# Side-chain replacements in a minibinder against Transportin-1

The target is Transportin-1 from Pentapetalae.

Target sequence: MPAALYNSMDKYLQGLFVLANDPVAEVRKLVCAAFVQLTEVLPSSIEPHLRNVMEYMLQVNKDPDEEVALEACEFWSAYCDAQLPPDNLKELLPRLIPVLLSNMAYADDDESLLDAEVVFC

Starting binder: MSESDRVVALIRYLLRAIDRMRRFFRRVRRDGGFFSRSSLKAIQAEVVDKIRREIKDRFGIDV

Computed backbone of the complex, before any changes:
Amino acid sequence: MPAALYNSMDKYLQGLFVLANDPVAEVRKLVCAAFVQLTEVLPSSIEPHLRNVMEYMLQVNKDPDEEVALEACEFWSAYCDAQLPPDNLKELLPRLIPVLLSNMAYADDDESLLDAEVVFC
Amino acid sequence: MSESDRVVALIRYLLRAIDRMRRFFRRVRRDGGFFSRSSLKAIQAEVVDKIRREIKDRFGIDV
């Protein structure tokens, strides 16, 4: 990859990481979606930063906003489809499995489910 | 099946299970429930327990 492209991509990725912890959930979702798209289209752009991106996506899986957390699941799907090193996935499995299992849970305080309990008790 | 293939297969299995569980909860929200909150927690726990057993049985990982 040409050095000029690497420098431009590095600045772009740094900008994504600055926005990664934004208090607005829609911004966090878009940042995560940008990483997903790069992984799908240009995995070589992710590979130099792979450890940091994977650590960030583990954090996103735990995001309190459901749509943000599910966007991290799209990243793991894109990783599996890309020609990225599978050994990094293997090393992460002990941390990734519990996080993905937690993504199957509904929140205890999900207001949309409380009314169902009242109606059919 | 290589070790790398098994890791990828496991992750894809979990991602599909997440999608199915989330679709179920969306249906419950939309339609109103024949399920109490405690029943929904029990269904979730049973599904997760089944998946834990599948992970151990098919992939050799105890979670």
């Amino acid at each position: 990859m040409p050095a000029a492209l690497y420098n431009s991509m590095d600045k772009y990725l740094q900008g994504l990481f600055v926005l990664a912890n934004d208090p607005v959930a829609e911004v966090r979702k878009l940042v995560c979606a940008a990483f997903v798209q790069l992984t799908e289209v240009l995995p070589s752009s992710i590979e130099p930063h792979l450890r940091n991106v994977m650590e960030y996506m583990l954090q996103v899986n735990k995001d309190p906003d459901e749509e943000v957390a599910l966007e991290a699941c799209e990243f793991w799907s894109a990783y599996c489809d890309a020609q990225l090193p599978p050994d990094n996935l293997k090393e992460l499995l002990p941390r990734l499995i519990p996080v993905l299992l937690s993504n199957m849970a509904y929140a205890d305080d999900d207001e949309s489910l409380l009314d169902a309990e009242v109606v059919f008790c | 099946m290589s070790e790398s293939d098994r890791v990828v297969a496991l992750i894809r299995y979990l991602l599909r299970a997440i999608d199915r569980m989330r679709r179920f909860f969306r249906r419950v929200r939309r339609d109103g429930g024949f399920f109490s909150r405690s029943s929904l927690k029990a269904i979730q726990a049973e599904v997760v327990d089944k998946i834990r057993r599948e992970i151990k049985d098919r992939f050799g990982i105890d979670v």

All structures and binding changes here are computed predictions, not experimental observations.

## 1. p.Leu14Ile

Leu14, in the binder's first helix, rests against target Ile97, Leu100 and Met104. The predicted effect of p.Leu14Ile is weaker engagement than in the starting design, which remains the current lead. Isoleucine no longer reaches Met104, and binder Ile18 and Arg52 also lose contacts. Branching nearer the backbone probably fits this hydrophobic patch less well.

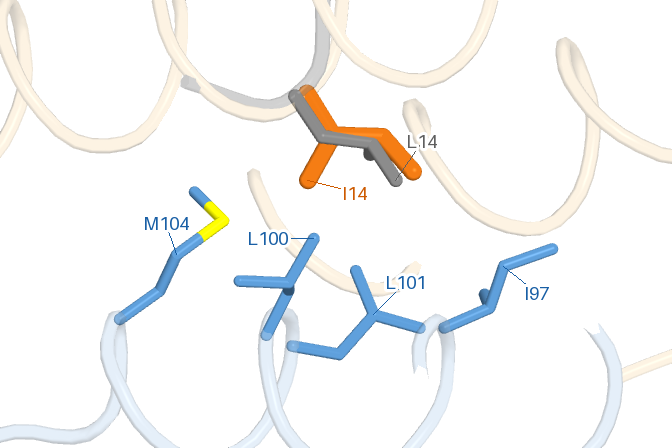
The p.Leu14Ile site beside target Ile97, Leu100 and Met104, with the old side chain gray, the new one orange and target residues blue. In every panel, a dashed line is a polar contact in that particular model; the discussion ignores those that don't recur across predictions.

## 2. p.Lys41Arg

On the binder's second helix, Lys41 forms a salt bridge with target Asp108. Under p.Lys41Arg, computed affinity hardly moves, and the lead stays. Arginine makes the same bridge, so either positive side chain seems to serve.

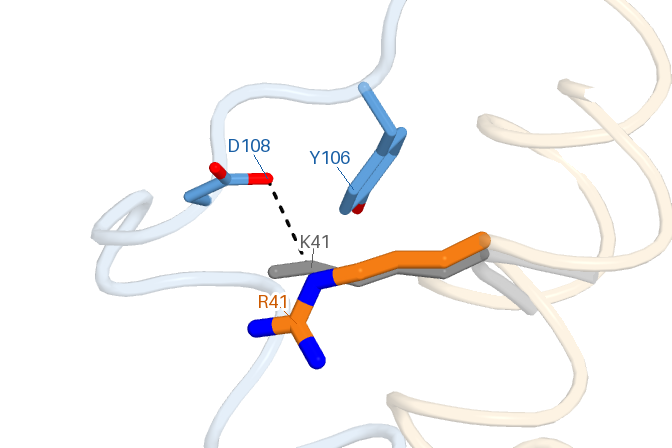
The p.Lys41Arg site with target Tyr106 and Asp108.

## 3. p.Leu14Phe, p.Phe34Asn and p.Arg52Glu

Binder Leu14 meets the patch around target Leu100, loop residue Phe34 has no stable partner, and Arg52 leans on target Leu101. Against the current lead, this mutant loses on predicted affinity and is dropped. No reliable binding mode emerges. Crowding at position 14 is plausible, but cannot be separated from the other replacements.

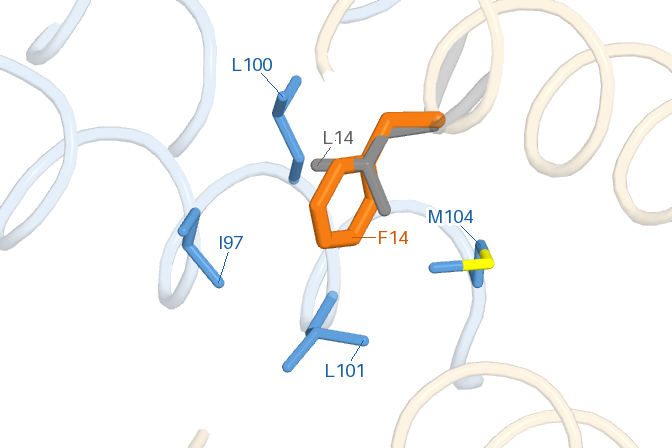
The p.Leu14Phe site with target Ile97, Leu100, Leu101 and Met104.

## 4. p.Ile11Val, p.Arg22Lys and p.Phe34Ile

Binder Ile11 sits among target Cys80, Leu89, Leu93 and Leu96, while Phe34 is unengaged. Binder Arg22 touches target Leu70, pairs with Glu66 and hydrogen-bonds to the Asn103 backbone. With these replacements, the modelled interaction is roughly preserved, and the lead stands. Valine gives up Leu93 and Leu96, and Ile34 stays unengaged. Lysine keeps the polar links and adds one to the target's Ala105 backbone, so small losses and gains may cancel.

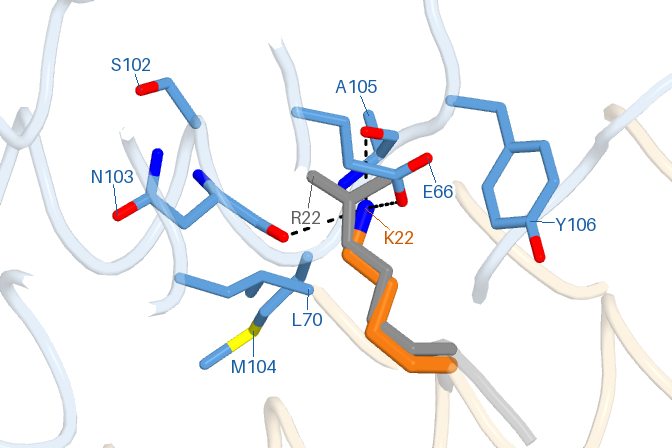
The p.Arg22Lys site with target Glu66, Leu70 and Ser102 through Tyr106.

## 5. p.Val7Thr

Binder Val7 nestles against target Leu89, Lys90 and Leu93. The replacement has a neutral influence on predicted binding and is not kept. Threonine, similar in shape, holds the same neighbors. Elsewhere, binder Ser4 gains a hydrogen bond to target Asp87, while binder Leu14 and Arg22 shed some packing.

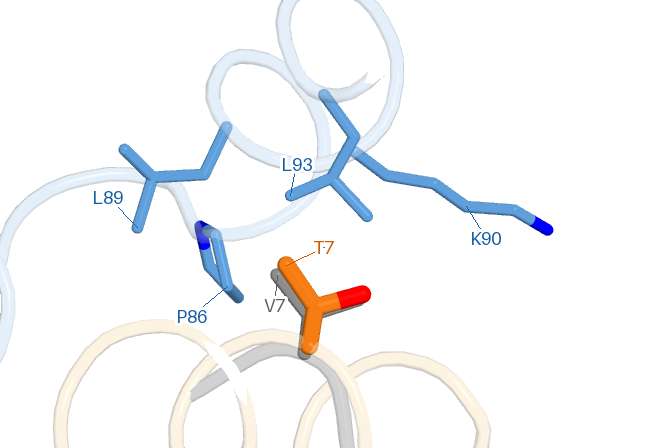
The p.Val7Thr site with target Pro86, Leu89, Lys90 and Leu93.

## 6. p.Phe35Ala

Phe35, in the binder's connecting loop, makes no lasting target contact. With p.Phe35Ala, predicted engagement is comparable to that of the lead, which stays. Alanine makes none either, suggesting that the ring contributes little to the interface.

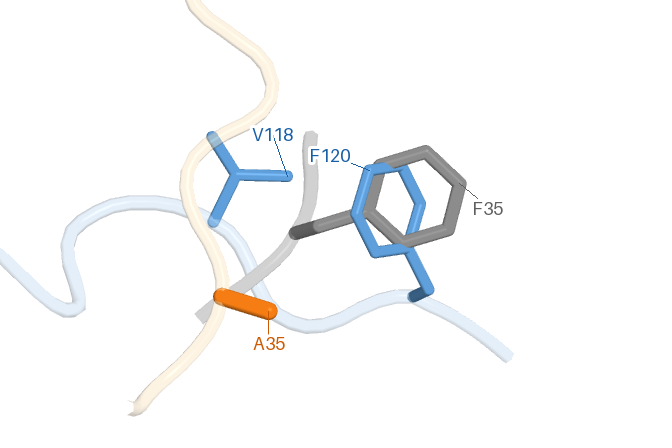
The p.Phe35Ala site with target Val118 and Phe120.

## 7. p.Arg22Ser

This replacement removes the binder arginine that engages target Glu66, Leu70 and Asn103. Computed affinity stays about level, and the lead is unchanged. Serine only grazes Leu70, and binder Gln44 loses its hydrogen bond to target Tyr106. The Glu66 salt bridge appears dispensable, perhaps because pairing charges barely repays the cost of stripping away their water.

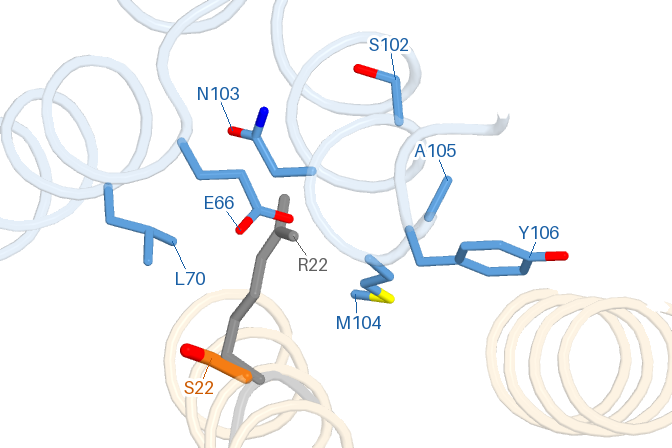
The p.Arg22Ser site with target Glu66, Leu70 and Ser102 through Tyr106.

## 8. p.Val7Ile, p.Arg12Lys and p.Val48Ile

Binder Val7 touches target Leu89, Lys90 and Leu93; binder Arg12 lies against target Cys80 and pairs with Asp81; and binder Val48 meets target Met104. This mutant wins on predicted affinity and becomes the current lead. Each new residue keeps its predecessor's partners, while binder Arg52 leaves target Leu101. The larger isoleucines may fill space more snugly, but no single replacement can take the credit.

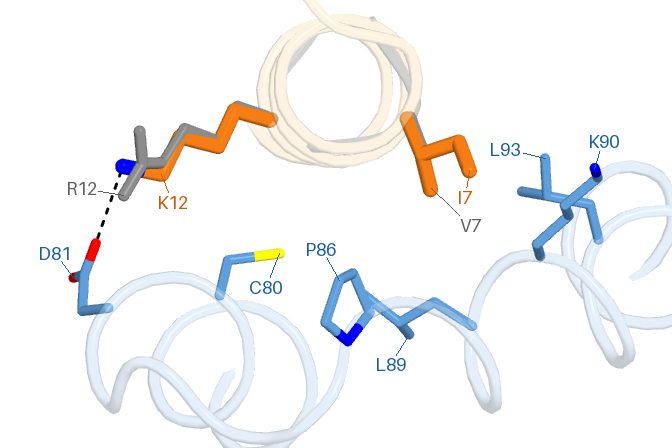
The p.Val7Ile and p.Arg12Lys sites with target Cys80, Asp81, Pro86, Leu89, Lys90 and Leu93.

## 9. p.Gln44Ser

Gln44, on the binder's second helix, touches target Ala105 and hydrogen-bonds to the Tyr106 backbone. Once p.Gln44Ser is made, the modelled interaction strengthens, and this mutant takes the lead. Serine keeps both contacts, and binder Arg37 and Ile48 now reach target Tyr106 and Ala105, respectively. A shorter polar side chain may let the helix settle closer to this target loop, outweighing contacts lost by binder Leu10 and Arg29.

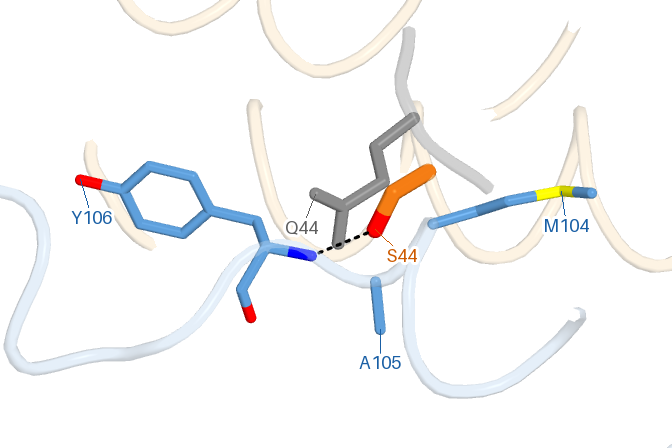
The p.Gln44Ser site with target Met104, Ala105 and Tyr106.

## 10. p.Leu14Glu, p.Leu15Phe and p.Ala17His

Binder Leu14 and Ala17 both touch target Met104, while binder Leu15 lies against target Cys73, Trp76, Ser77 and Leu100. Together, the replacements strongly disfavor predicted binding and are discarded. The mutant has no dependable placement on the target. Burying a charge and adding rings at a close-fitting hydrophobic surface could each contribute.

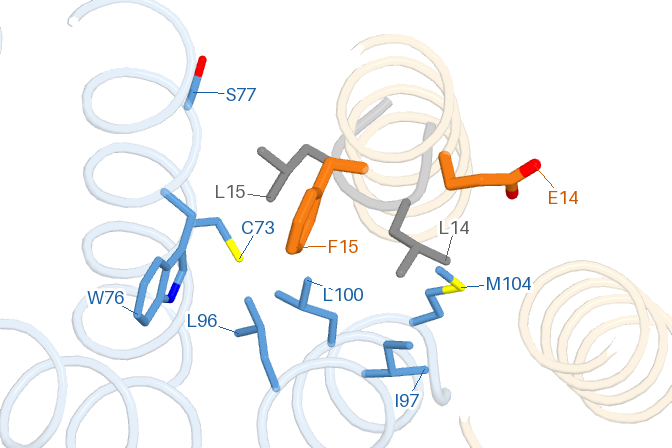
The p.Leu15Phe and p.Leu14Glu sites, overlaid on the earlier design's pose, with target Cys73, Trp76, Leu100 and Met104.

## 11. p.Ile7Trp, p.Met21Tyr and p.Arg22Met

In the lead, Ile7 contacts target Leu89, Lys90 and Leu93, Met21 brushes target Met104, and Arg22 pairs with target Glu66 and Asp110. Predicted engagement is sharply reduced, so the lead stays. The mutant's position on the target is unresolved. Since serine was tolerated at position 22 earlier, the bulky aromatics are likelier culprits than the lost charge, though neither is tested alone.

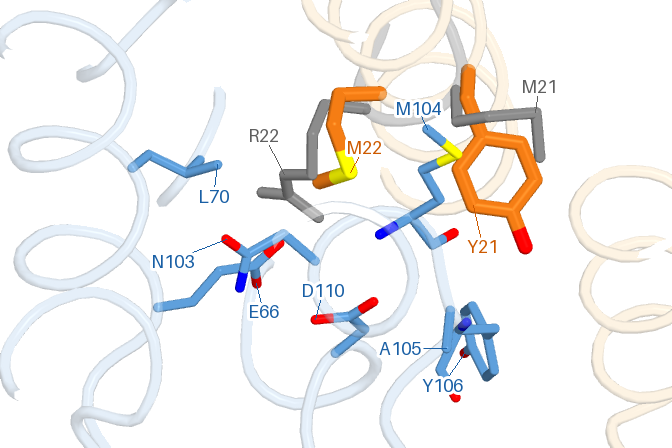
The p.Arg22Met and p.Met21Tyr sites, overlaid on the earlier design's pose, with target Glu66, Leu70, Met104 and Asp110.

## 12. p.Glu3Gln, p.Asp19Glu and p.Phe25Thr

Binder Glu3 pairs with target Lys90, binder Asp19 has no steady partner, and binder Phe25 covers target Ala105 and Tyr106. Under these replacements, computed affinity falls steeply, and none is kept. Gln3 offers only a hydrogen bond in place of the salt bridge, Glu19 remains free, and Thr25 misses Ala105. Binder Leu14 also slips off target Met104. Reduced hydrophobic cover and weaker charge pairing may both matter.

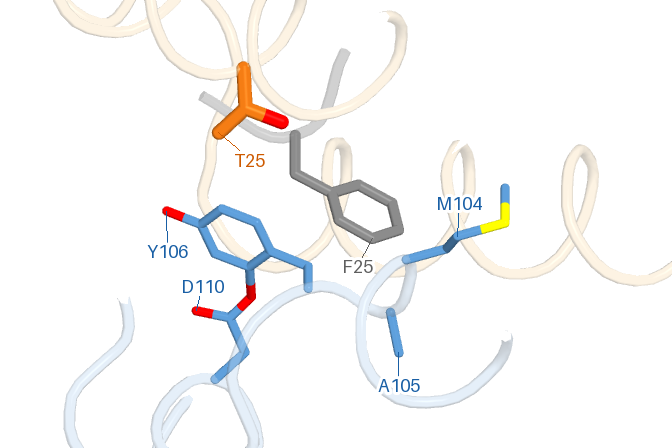
The p.Phe25Thr site with target Met104, Ala105, Tyr106 and Asp110.

## 13. p.Val8Trp, p.Phe25Leu and p.Leu40Tyr

Binder Val8 touches target Cys80, while binder Phe25 and Leu40 both meet target Tyr106. Against the lead, this mutant loses heavily on predicted affinity and is set aside. Trp8 spreads onto target Gln83, Leu84 and Pro86, Leu25 moves to target Leu113, and Tyr40 hydrogen-bonds to the target's Met104 backbone. However, the binder shifts, and its Ile7, Leu14 and Ile18 lose hydrophobic partners. The new contacts seem to come at the expense of the central fit.

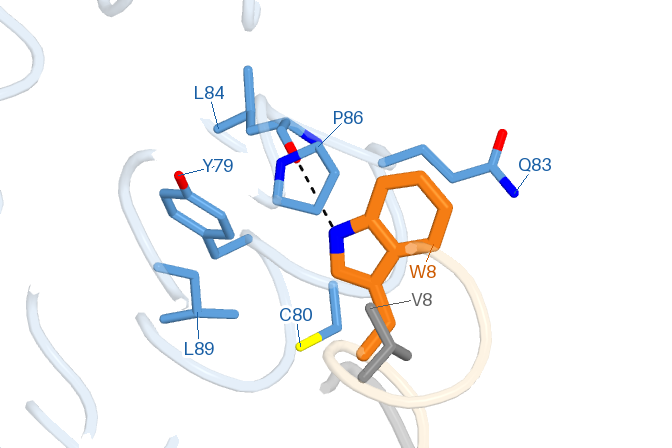
The p.Val8Trp site with target Tyr79, Cys80, Gln83, Leu84, Pro86 and Leu89.

## 14. p.Arg22Lys

Here lysine alone replaces the lead's Arg22, which touches target Leu70 and pairs with Glu66 and Asp110. The modelled interaction is essentially preserved, and arginine stays. Lysine keeps Glu66 and Leu70 but trades Asp110 for the Asn103 backbone, again suggesting a permissive position.

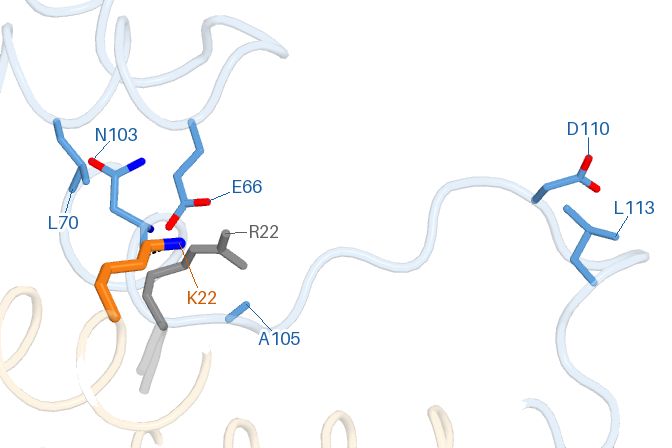
The p.Arg22Lys site with target Glu66, Leu70, Asn103 and Asp110.

## 15. p.Ser4Gly

Near the binder's N-terminus, Ser4 rests on target Pro86. The replacement is about neutral for predicted binding and is not adopted. Glycine scarcely reaches the proline, and binder Arg37 and Lys41 lose their polar links to target Asp108, while binder Arg22 gains one to target Asn103. These peripheral contacts appear to carry little weight.

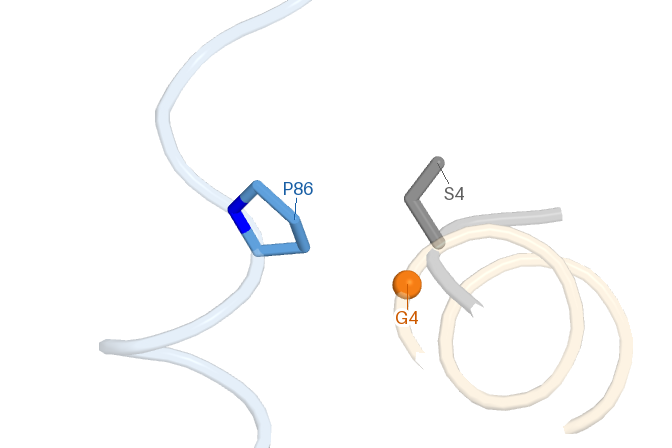
The p.Ser4Gly site with target Pro86.

## 16. p.Ser44Ile

Binder Ser44 touches target Ala105 and hydrogen-bonds to the Tyr106 backbone. With p.Ser44Ile, predicted engagement is greatly reduced, and serine stays. Isoleucine still touches Ala105, but the hydrogen bond disappears, the binder shifts, and its Arg37 lets go of target Tyr106 and Asp108. Unlike glutamine or serine, this branched, nonpolar side chain cannot bond to the backbone, and it probably crowds the loop.

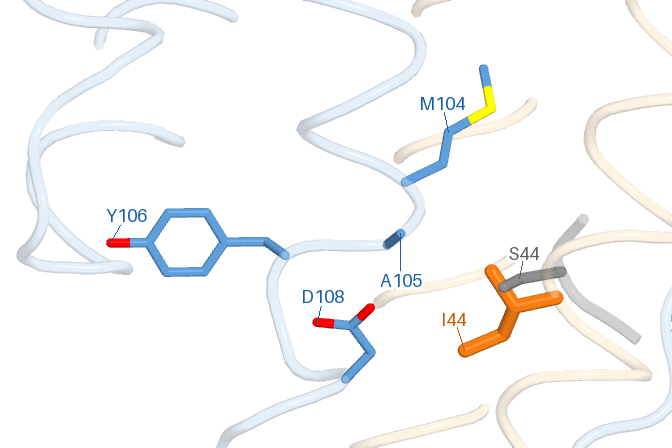
The p.Ser44Ile site with target Met104, Ala105, Tyr106 and Asp108.

## What this target favors

The best design is the ninth mutant, carrying p.Val7Ile, p.Arg12Lys, p.Gln44Ser and p.Val48Ile, and it is predicted to bind far better than the start.

Final binder: MSESDRIVALIKYLLRAIDRMRRFFRRVRRDGGFFSRSSLKAISAEVIDKIRREIKDRFGIDV

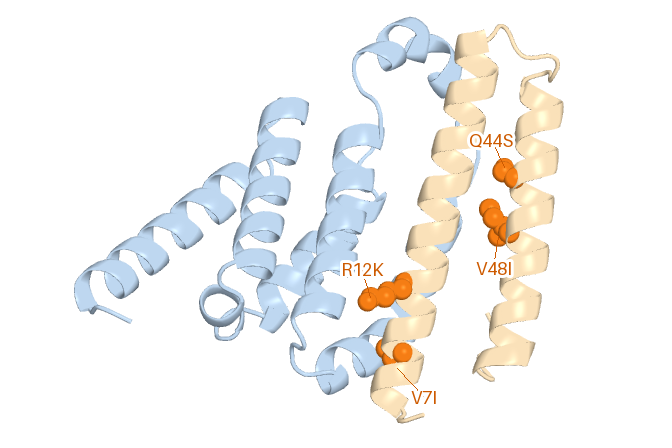
The final complex, with the target pale blue, the binder pale orange and side chains that differ from the start as orange spheres.

The predictions favor aliphatic side chains at binder positions 7, 11, 14, 15, 18 and 48, covering the target surface from Cys73 and Cys80 across Leu93 and Leu100 to Met104. Leucine is preferred over isoleucine at 14. Facing the target's Ala105–Tyr106 loop, position 44 does best with a small hydrogen-bonding residue, and Phe25 looks worth retaining, although it was never changed alone.

Binder positions 4, 22 and 35 are forgiving, and 41 accepts lysine or arginine. The predictions argue against isoleucine at 44 and, with less certainty because these replacements came in groups, against a charge at 14 or bulky rings along the first helix's hydrophobic face.